# Mutating a nanobody against a bacterial GDP-mannose pyrophosphatase

The target was a bacterial GDP-mannose pyrophosphatase, and the binder was a nanobody. All structures and outcomes here were computed by prediction, not measured, and real binding may differ.

Target sequence: MKPWEVLSAFQLISAPPWLEVFQEKVRLPSGRLIEDFYRVITPDFSVVVAVTLDGRLLMVRGYRHGPQRICLSAPAGLIEPGESPLVAAQRELLEETGYSSSEWVSLGSFTVDSNRQCGTAHIFLAKNTVQIATVKKDDAEELEVELIRPQDFLQAIRGSDVSTLATVGAISLAIAYGLD

Starting nanobody: QVQLVESGGGLVQAGGSLRLSCAVSGRSISDFIMGWFRQAPGKEREFVAGIFPSGRVIYVADSAKGRFTISRDNAKNSVYLQMDSLKPEDTALYYCAALSADNGFWTVDPDEYDYWGQGTQVTVSS

This is the structural model for those sequences.
């Protein structure tokens, strides 16, 4: 089993850093050509599974424009130019919640969409988080901090509070590894 | 008049590293999708890596993925290929090439590239 070969591409949309769309010509291992395979490139981001000293998950409730509703999410944000995924994770946790940690574990990085790409999610576990600042409200990122028990996470999914795949995947992965 | 001049090739032992440079004159590299090709003895010229004006990179040679890094420096109007963990099969003449970026088209086909350097030899000994 061999990867496909990208032979050429047209850039249909160029709006960096937010969005690039390509129409690719690819050759399959069989020699078959696909003239119009589309790839969508969006920014990479970090996702934080943050655990408080008493074992609760530190979440944020706010509007997400993708699902177009108010939902419960793990702290997360785009990785800025020159910034490592870990530094972005630390910055976003602090900015969105006012919490910090000295104990970080990478849980891996994952492509968002198997066909389109759509960016890479970098997932981190932040252990023993403590509040070190108060959060300033921002119109575009109006968020409320909410602590939940890990055992309540599945009900948050079933109740449609959690509506983004990155949050589902990140929290589930962290629970599988063990939060402590 | 657009000119591309490669440098940085040489003889290196397997496992070693080289950094190839491509200095461009006459026009800004922001006008081009810049690429590195290589040609081993008896083989056709093959695409190794490319970089869009936006900074987006392309790596197509599977054996080079993860070992080679293309980058650009607008201030020096130059493109680089950092080659790590070199293997004897990386031995080739390495070329820098430029393709106009004005229509957003990229290709591995060397015949579509507008400007070429003379090449720099990379030889990797076992």
């Amino acid at each position: 089993m061999k990867p496909w070969e990208v032979l050429s591409a047209f850039q249909l949309i160029s709006a960096p850093p937010w969005l690039e769309v390509f129409q690719e010509k690819v050759r399959l291992p069989s020699g078959r050509l696909i003239e119009d395979f589309y790839r969508v490139i969006t920014p990479d981001f970090s996702v934080v599974v943050a655990v408080t000293l008493d074992g609760r998950l530190l979440m944020v409730r706010g509007y997400r424009h993708g699902p177009q509703r108010i939902c419960l999410s793990a702290p997360a944000g785009l990785i800025e130019p020159g910034e490592s995924p870990l530094v972005a994770a630390q910055r976003e946790l602090l900015e969105e919640t006012g919490y910090s940690s000295s104990e970080w574990v990478s849980l891996g990085s994952f492509t968002v969409d198997s066909n389109r790409q759509c960016g890479t999610a970098h997932i981190f576990l932040a252990k023993n988080t403590v509040q070190i600042a108060t959060v300033k409200k921002d119109d575009a990122e109006e968020l409320e901090v909410e602590l939940i028990r890990p055992q309540d996470f599945l009900q948050a999914i079933r109740g449609s509070d959690v509506s983004t795949l990155a949050t589902v995947g990140a929290i589930s992965l962290a629970i599988a590894y063990g939060l402590d | 008049q657009v000119q591309l001049v490669e440098s940085g090739g040489g003889l290196v032992q397997a496992g070693g590293s080289l950094r190839l440079s491509c200095a461009v004159s006459g026009r800004s590299i922001s006008d081009f999708i810049m690429g590195w090709f290589r040609q081993a003895p008896g083989k056709e010229r093959e695409f190794v890596a490319g970089i869009f004006p936006s900074g987006r990179v392309i790596y197509v040679a599977d054996s080079a993925k993860g070992r080679f890094t293309i980058s650009r420096d607008n201030a020096k109007n130059s493109v680089y290929l950092q080659m790590d963990s070199l293997k004897p099969e990386d031995t080739a003449l390495y070329y820098c090439a430029a393709l106009s970026a004005d229509n957003g088209f990229w290709t591995v086909d060397p015949d579509e590239y507008d400007y070429w350097g003379q090449g720099t030899q990379v030889t990797v000994s076992s």

Residues are numbered sequentially along each chain, not by an antibody scheme.

The nanobody's CDR3 lay along a target strand, with Gly104, Trp106 and Val108 making backbone hydrogen bonds to target Gln11, Ala9 and Leu7, respectively. In CDR2, Phe52 and Arg56 packed against target Phe22, while Ser54 and Arg56 engaged target Glu20. Each round mutated the parent sequence, the best design up to that point.

## Round 1: Leu99Ile

Leu99, in CDR3, had no steady target contact. Given isoleucine here, the nanobody was predicted to bind better, and the mutation was kept. Ile99 made no steady contact either, but binder Ile58 now packed against target Phe22, and binder Tyr59 against target Glu5 and Val6. The benefit was presumably indirect.

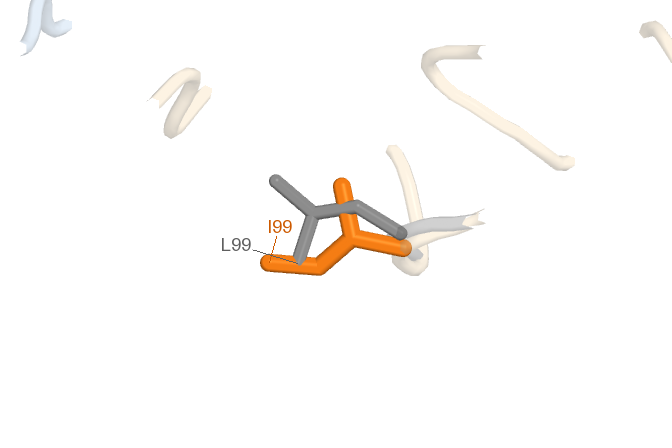
Leu99Ile, with the old side chain gray and the new one orange; target residues, blue in close-ups, are too distant to appear here. Each close-up shows one of several predicted models, with close polar atoms joined by dashes; a bond that most other predictions lack is treated as absent in the text.

## Round 2: Phe105Ile

Phe105, in CDR3, packed against target Ser8 and Phe10. The model indicated greatly impaired binding for Phe105Ile. Isoleucine reached only Phe10, suggesting that a branched aliphatic group could not cover the same surface as the flat ring.

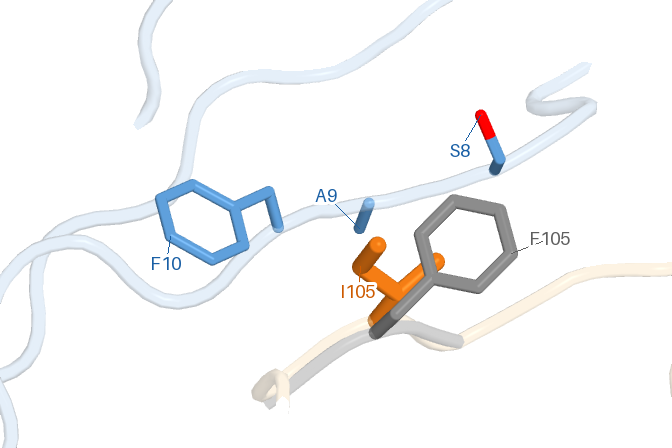
Phe105Ile beside target Ser8, Ala9 and Phe10.

## Round 3: Phe105Ala

The same ring, resting on target Ser8 and Phe10, was cut back to a methyl group. The predicted binding outlook was strongly negative. No reliable pose emerged, so lost packing was a plausible cause that the contacts could not confirm.

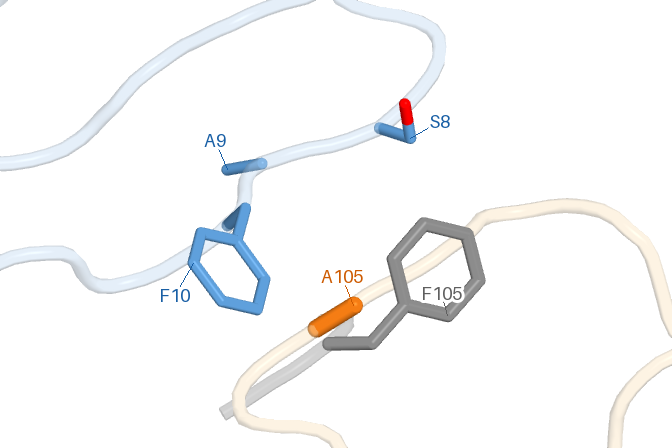
Phe105Ala near target Ser8, Ala9 and Phe10.

## Round 4: Ile58Ser

Ile58, in CDR2, packed against target Phe22 and hydrogen-bonded through its backbone to target Arg39. Ile58Ser sharply diminished predicted affinity. Serine held no steady contact, and binder Phe52 lost its packing on target Gln11. This small, unbranched residue may have supported the loop poorly.

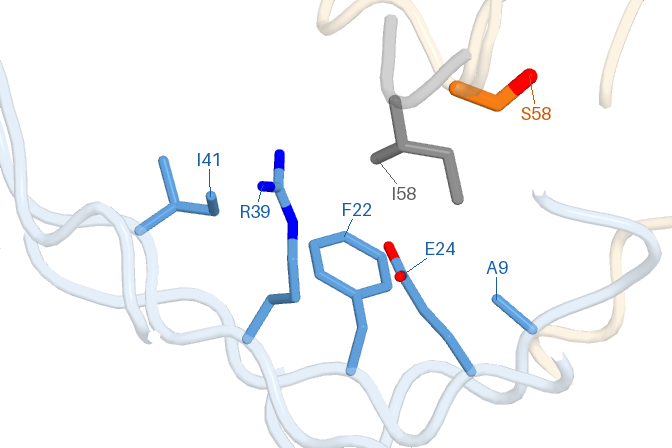
Ile58Ser with target Phe22, Arg39 and their neighbors.

## Round 5: Asn103Leu

Asn103, in CDR3, only grazed target Phe10. Leucine made for a worse binder in the prediction. It came no more firmly into contact, while binder Ile58 lost target Phe22 and binder Tyr59 lost target Glu5. The added hydrophobicity apparently found nothing to pack against.

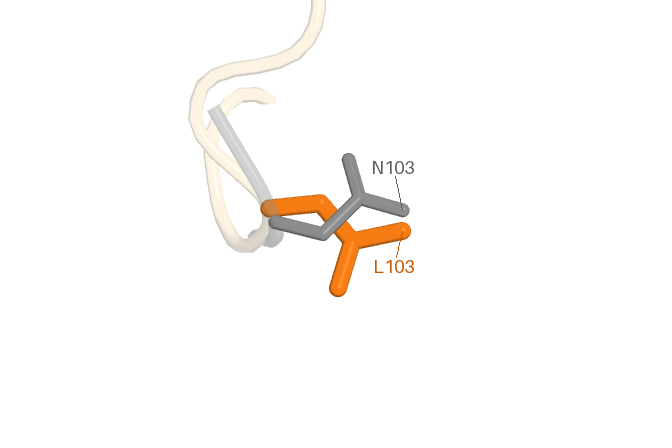
Asn103Leu, with no target residue near enough to draw.

## Round 6: Ile58Tyr

Tyrosine replaced the isoleucine that contacted target Phe22 and Arg39. Computed affinity was roughly maintained, and the parent sequence stood. Tyr58 packed against target Val6, Ala9 and Glu24 and hydrogen-bonded to Glu24. However, binder Tyr59 lost target Glu5 and Val6, and binder Thr107 lost target Ser8, so gains and losses probably canceled.

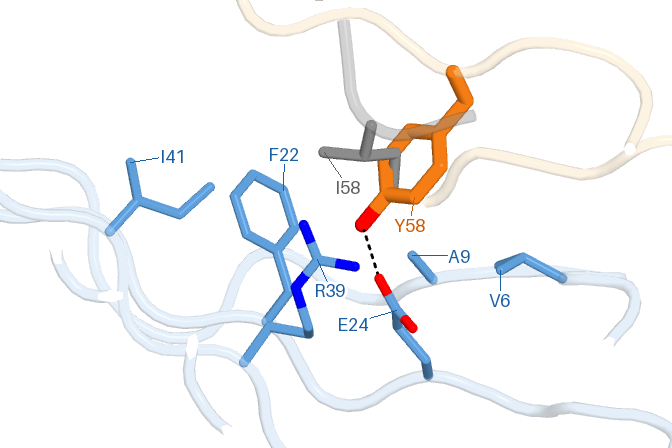
Ile58Tyr among target Val6, Ala9, Phe22, Glu24 and Arg39.

## Round 7: Phe105Val

Valine took the place of the ring spanning target Ser8 and Phe10. With this mutation, the nanobody was expected to bind far worse. Like isoleucine, valine retained only Phe10, and binder Thr107 also lost its packing on Ser8. Poor coverage of the strand again seemed responsible.

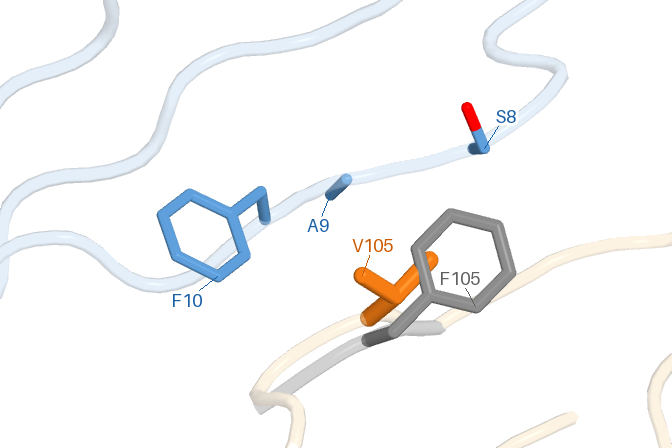
Phe105Val beside target Ser8, Ala9 and Phe10.

## Round 8: Phe105Met

Phe105, with its packing on target Ser8 and Phe10, was next exchanged for methionine. The model indicated impaired binding, though less severely than with the earlier replacements. Met105 touched only Phe10; its flexible chain perhaps imitated the ring in part.

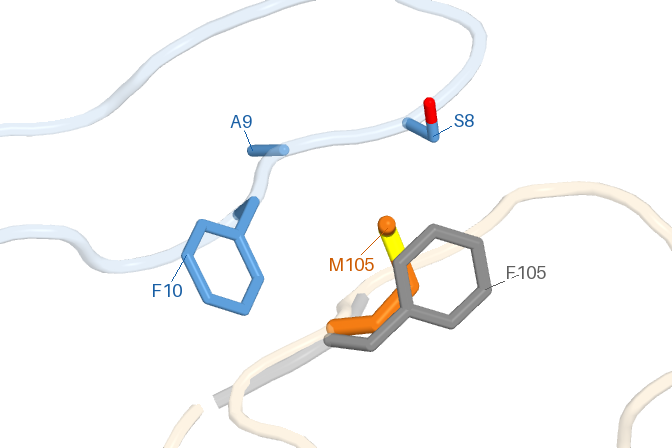
Phe105Met alongside target Ser8, Ala9 and Phe10.

## Round 9: Gly104Asp

Gly104, in CDR3, shared a backbone hydrogen bond with target Gln11. For aspartate, the computed binding outlook was strongly negative. Asp104 kept that bond and packed against Gln11, but binder Ser54 lost its hydrogen bond to target Glu20, and binder Tyr59 lost target Glu5. Negative charge may have been unwelcome at a site already bearing glutamates.

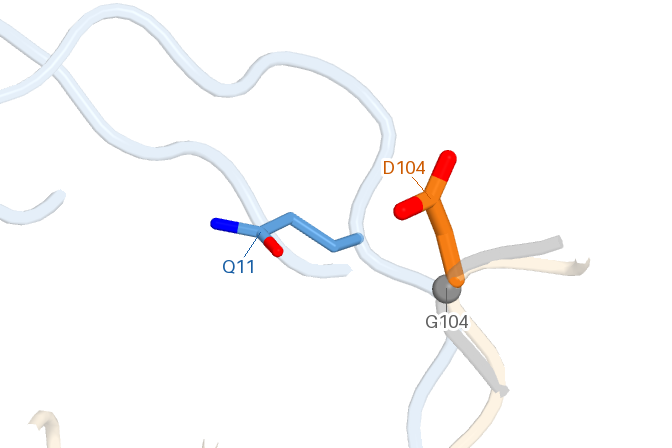
Gly104Asp next to target Gln11.

## Round 10: Ile58Thr

Ile58, still in contact with target Phe22 and Arg39, became threonine. This enhanced predicted affinity, giving a new parent sequence. Thr58 had no steady target contact, but its neighbors rearranged. Binder Val57 now packed against target Phe22 and Ile41, while binder Arg56 traded its packing on Glu20, Phe22 and Ile41 for target Pro17. Threonine's β-branch, which serine lacks, may have supported this arrangement.

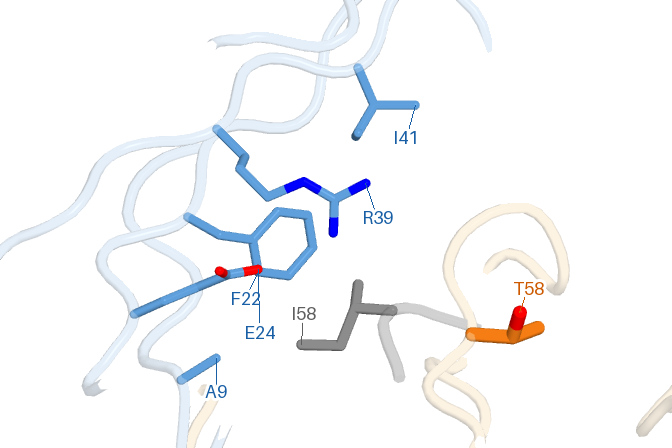
Ile58Thr near target Phe22, Arg39 and Ile41.

## Round 11: Tyr59Arg

Tyr59, in CDR2, now packed against target Val6, Ala9 and Glu24 and hydrogen-bonded to Glu24. Arginine made for a worse predicted binder. It formed a salt bridge with Glu24 but gave up the packing and sat near positively charged target Arg39. Those costs apparently outweighed the salt bridge, along with new packing of binder Val57 on target Glu20 and relief of a like-charge pairing between binder Asp62 and target Glu5.

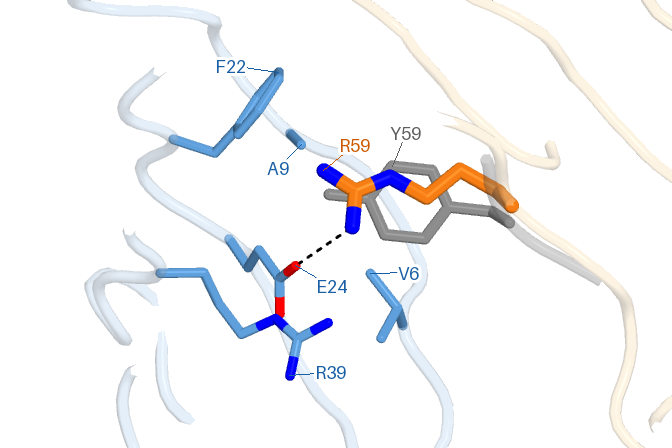
Tyr59Arg among target Val6, Ala9, Glu24 and Arg39.

## Round 12: Val57Arg

Val57, in CDR2, rested on target Phe22 and Ile41. With arginine, computed affinity improved, and the mutation was carried forward. Arg57 preserved that packing and hydrogen-bonded to target Gln117, while binder Arg56 regained target Ile41 and bonded to the backbone of target Thr42. Arginine's aliphatic stem probably stood in for valine, and the additions seemed to outweigh its proximity to target Arg39.

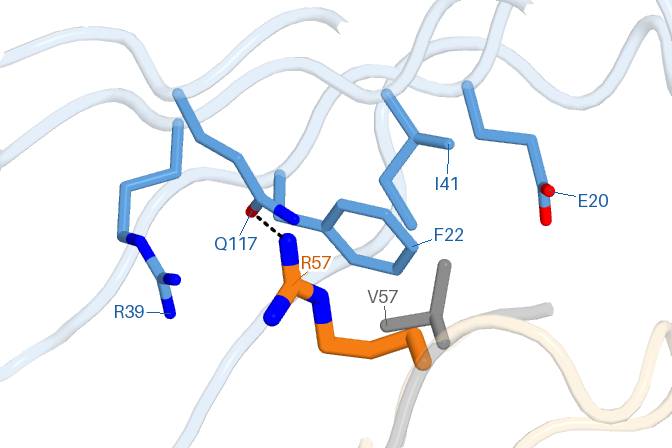
Val57Arg with target Phe22, Arg39, Ile41 and Gln117.

## Round 13: Gly104Arg

Gly104 still contributed its backbone bond to target Gln11. Given arginine, the nanobody was predicted to bind about as well, and glycine stayed. Arg104 kept the bond and packed against target Phe10 and Gln11. Since a large side chain fitted, aspartate's earlier penalty probably did not arise from bulk alone.

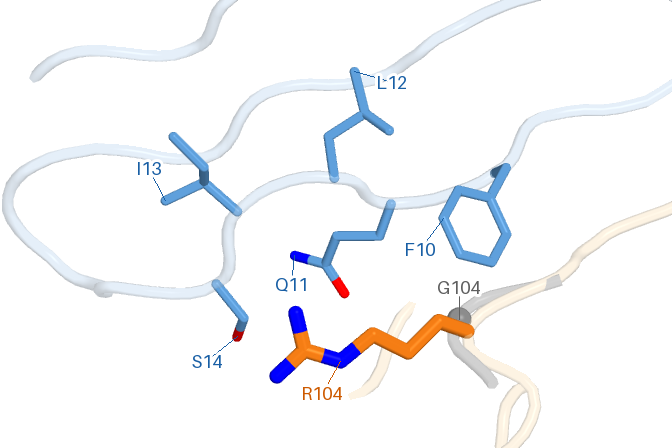
Gly104Arg along target Phe10 to Ser14.

## Round 14: Tyr59Arg with Arg57 present

Tyr59, still against target Val6, Ala9 and Glu24, was changed to arginine in the newer parent sequence. The model indicated greatly impaired binding and found no dependable pose. Losing the ring while crowding more positive charge near target Arg39 was a possible, unconfirmed explanation.

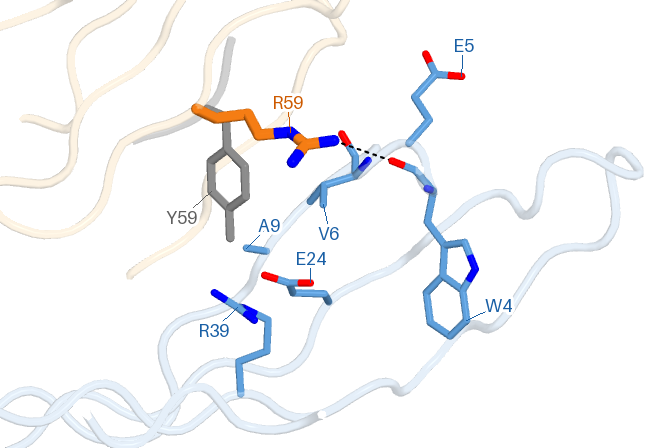
Tyr59Arg near target Val6, Ala9, Glu24 and Arg39.

## Round 15: Val108Met

Val108, in CDR3, packed against target Leu7 and paired with its backbone. The predicted binding outlook for methionine was about neutral, and valine was retained. Met108 preserved these interactions and reached target Glu5, but binder Thr107 lost its hydrogen bond to Leu7, perhaps offsetting the gain.

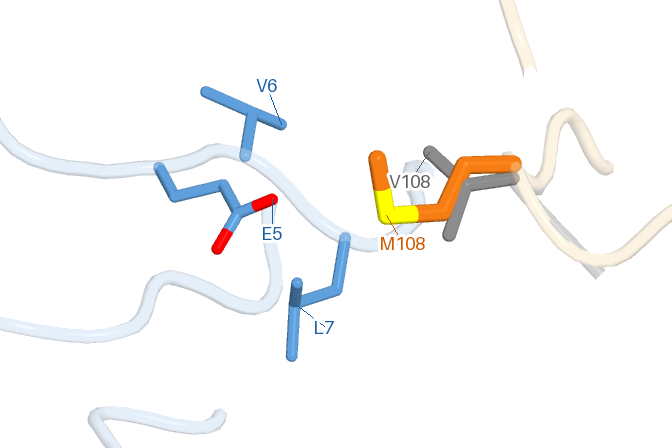
Val108Met beside target Glu5, Val6 and Leu7.

## Round 16: Phe105Gly

This mutation removed the side chain covering target Ser8 and Phe10 altogether. Predicted affinity diminished. Gly105 merely brushed target Ala9 and Phe10, while binder Phe52 gained packing on Ala9. The missing ring probably explained the decline, but the contacts did not establish why glycine cost less than alanine, valine or isoleucine had in an earlier parent sequence.

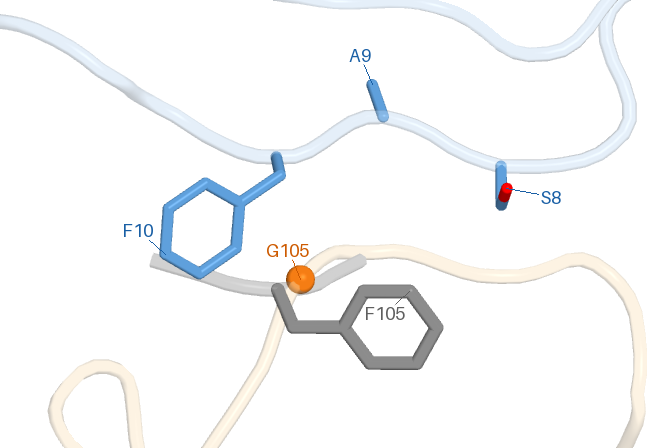
Phe105Gly near target Ser8, Ala9 and Phe10.

## Round 17: Ser54Ala

Ser54, in CDR2, packed against target Pro16 and hydrogen-bonded to target Glu20. Alanine made for a worse binder in the model. It scarcely touched either residue, and binder Arg56 lost its Glu20 salt bridge and its contacts with target Pro17 and Ile41. Arg56 instead bridged to target Asp44 and bonded to Glu20 through its own backbone. The serine hydroxyl had probably helped organize this polar network.

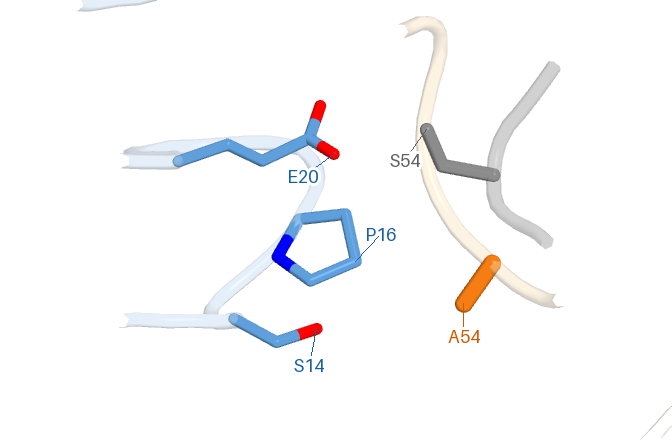
Ser54Ala with target Ser14, Pro16 and Glu20.

## The resulting design

The best design combined Leu99Ile, Ile58Thr and Val57Arg. It was predicted to bind far better than the starting nanobody, with a confidently modeled interface.

Final nanobody: QVQLVESGGGLVQAGGSLRLSCAVSGRSISDFIMGWFRQAPGKEREFVAGIFPSGRRTYVADSAKGRFTISRDNAKNSVYLQMDSLKPEDTALYYCAAISADNGFWTVDPDEYDYWGQGTQVTVSS

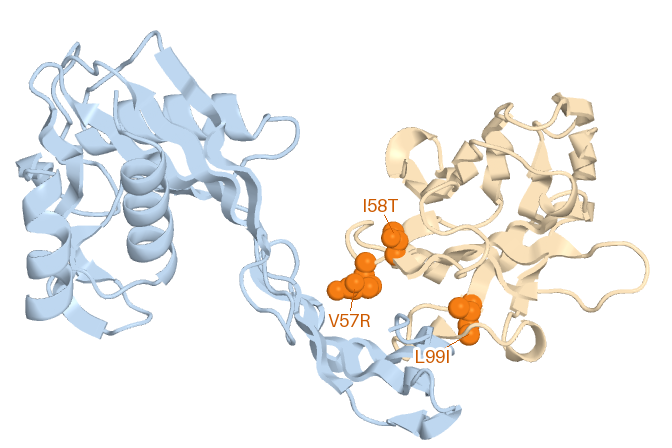
The final complex, with the target pale blue, the binder pale orange and the mutated side chains as orange spheres.

## What the predictions favored

The predictions favored a CDR3 whose backbone at positions 104, 106 and 108 paired with the target strand from Leu7 to Gln11. Binder Phe105 was preferred to every replacement tried, all of them nonaromatic. Trp106 also packed along this strand but was never varied. Position 104 accepted glycine or arginine, and position 108 valine or methionine.

In CDR2, the model favored a hydroxyl at 54 for target Glu20, supported by binder Arg56, and tyrosine at 59 over target Val6, Ala9 and Glu24. Arginine suited position 57, where it could pack against target Phe22 and Ile41 and reach Gln117. Thr58 and Ile99 seemed to help indirectly.

The changes to avoid, according to these predictions, were removing the ring at 105, alanine at 54, serine at 58, arginine at 59, leucine at 103 and aspartate at 104.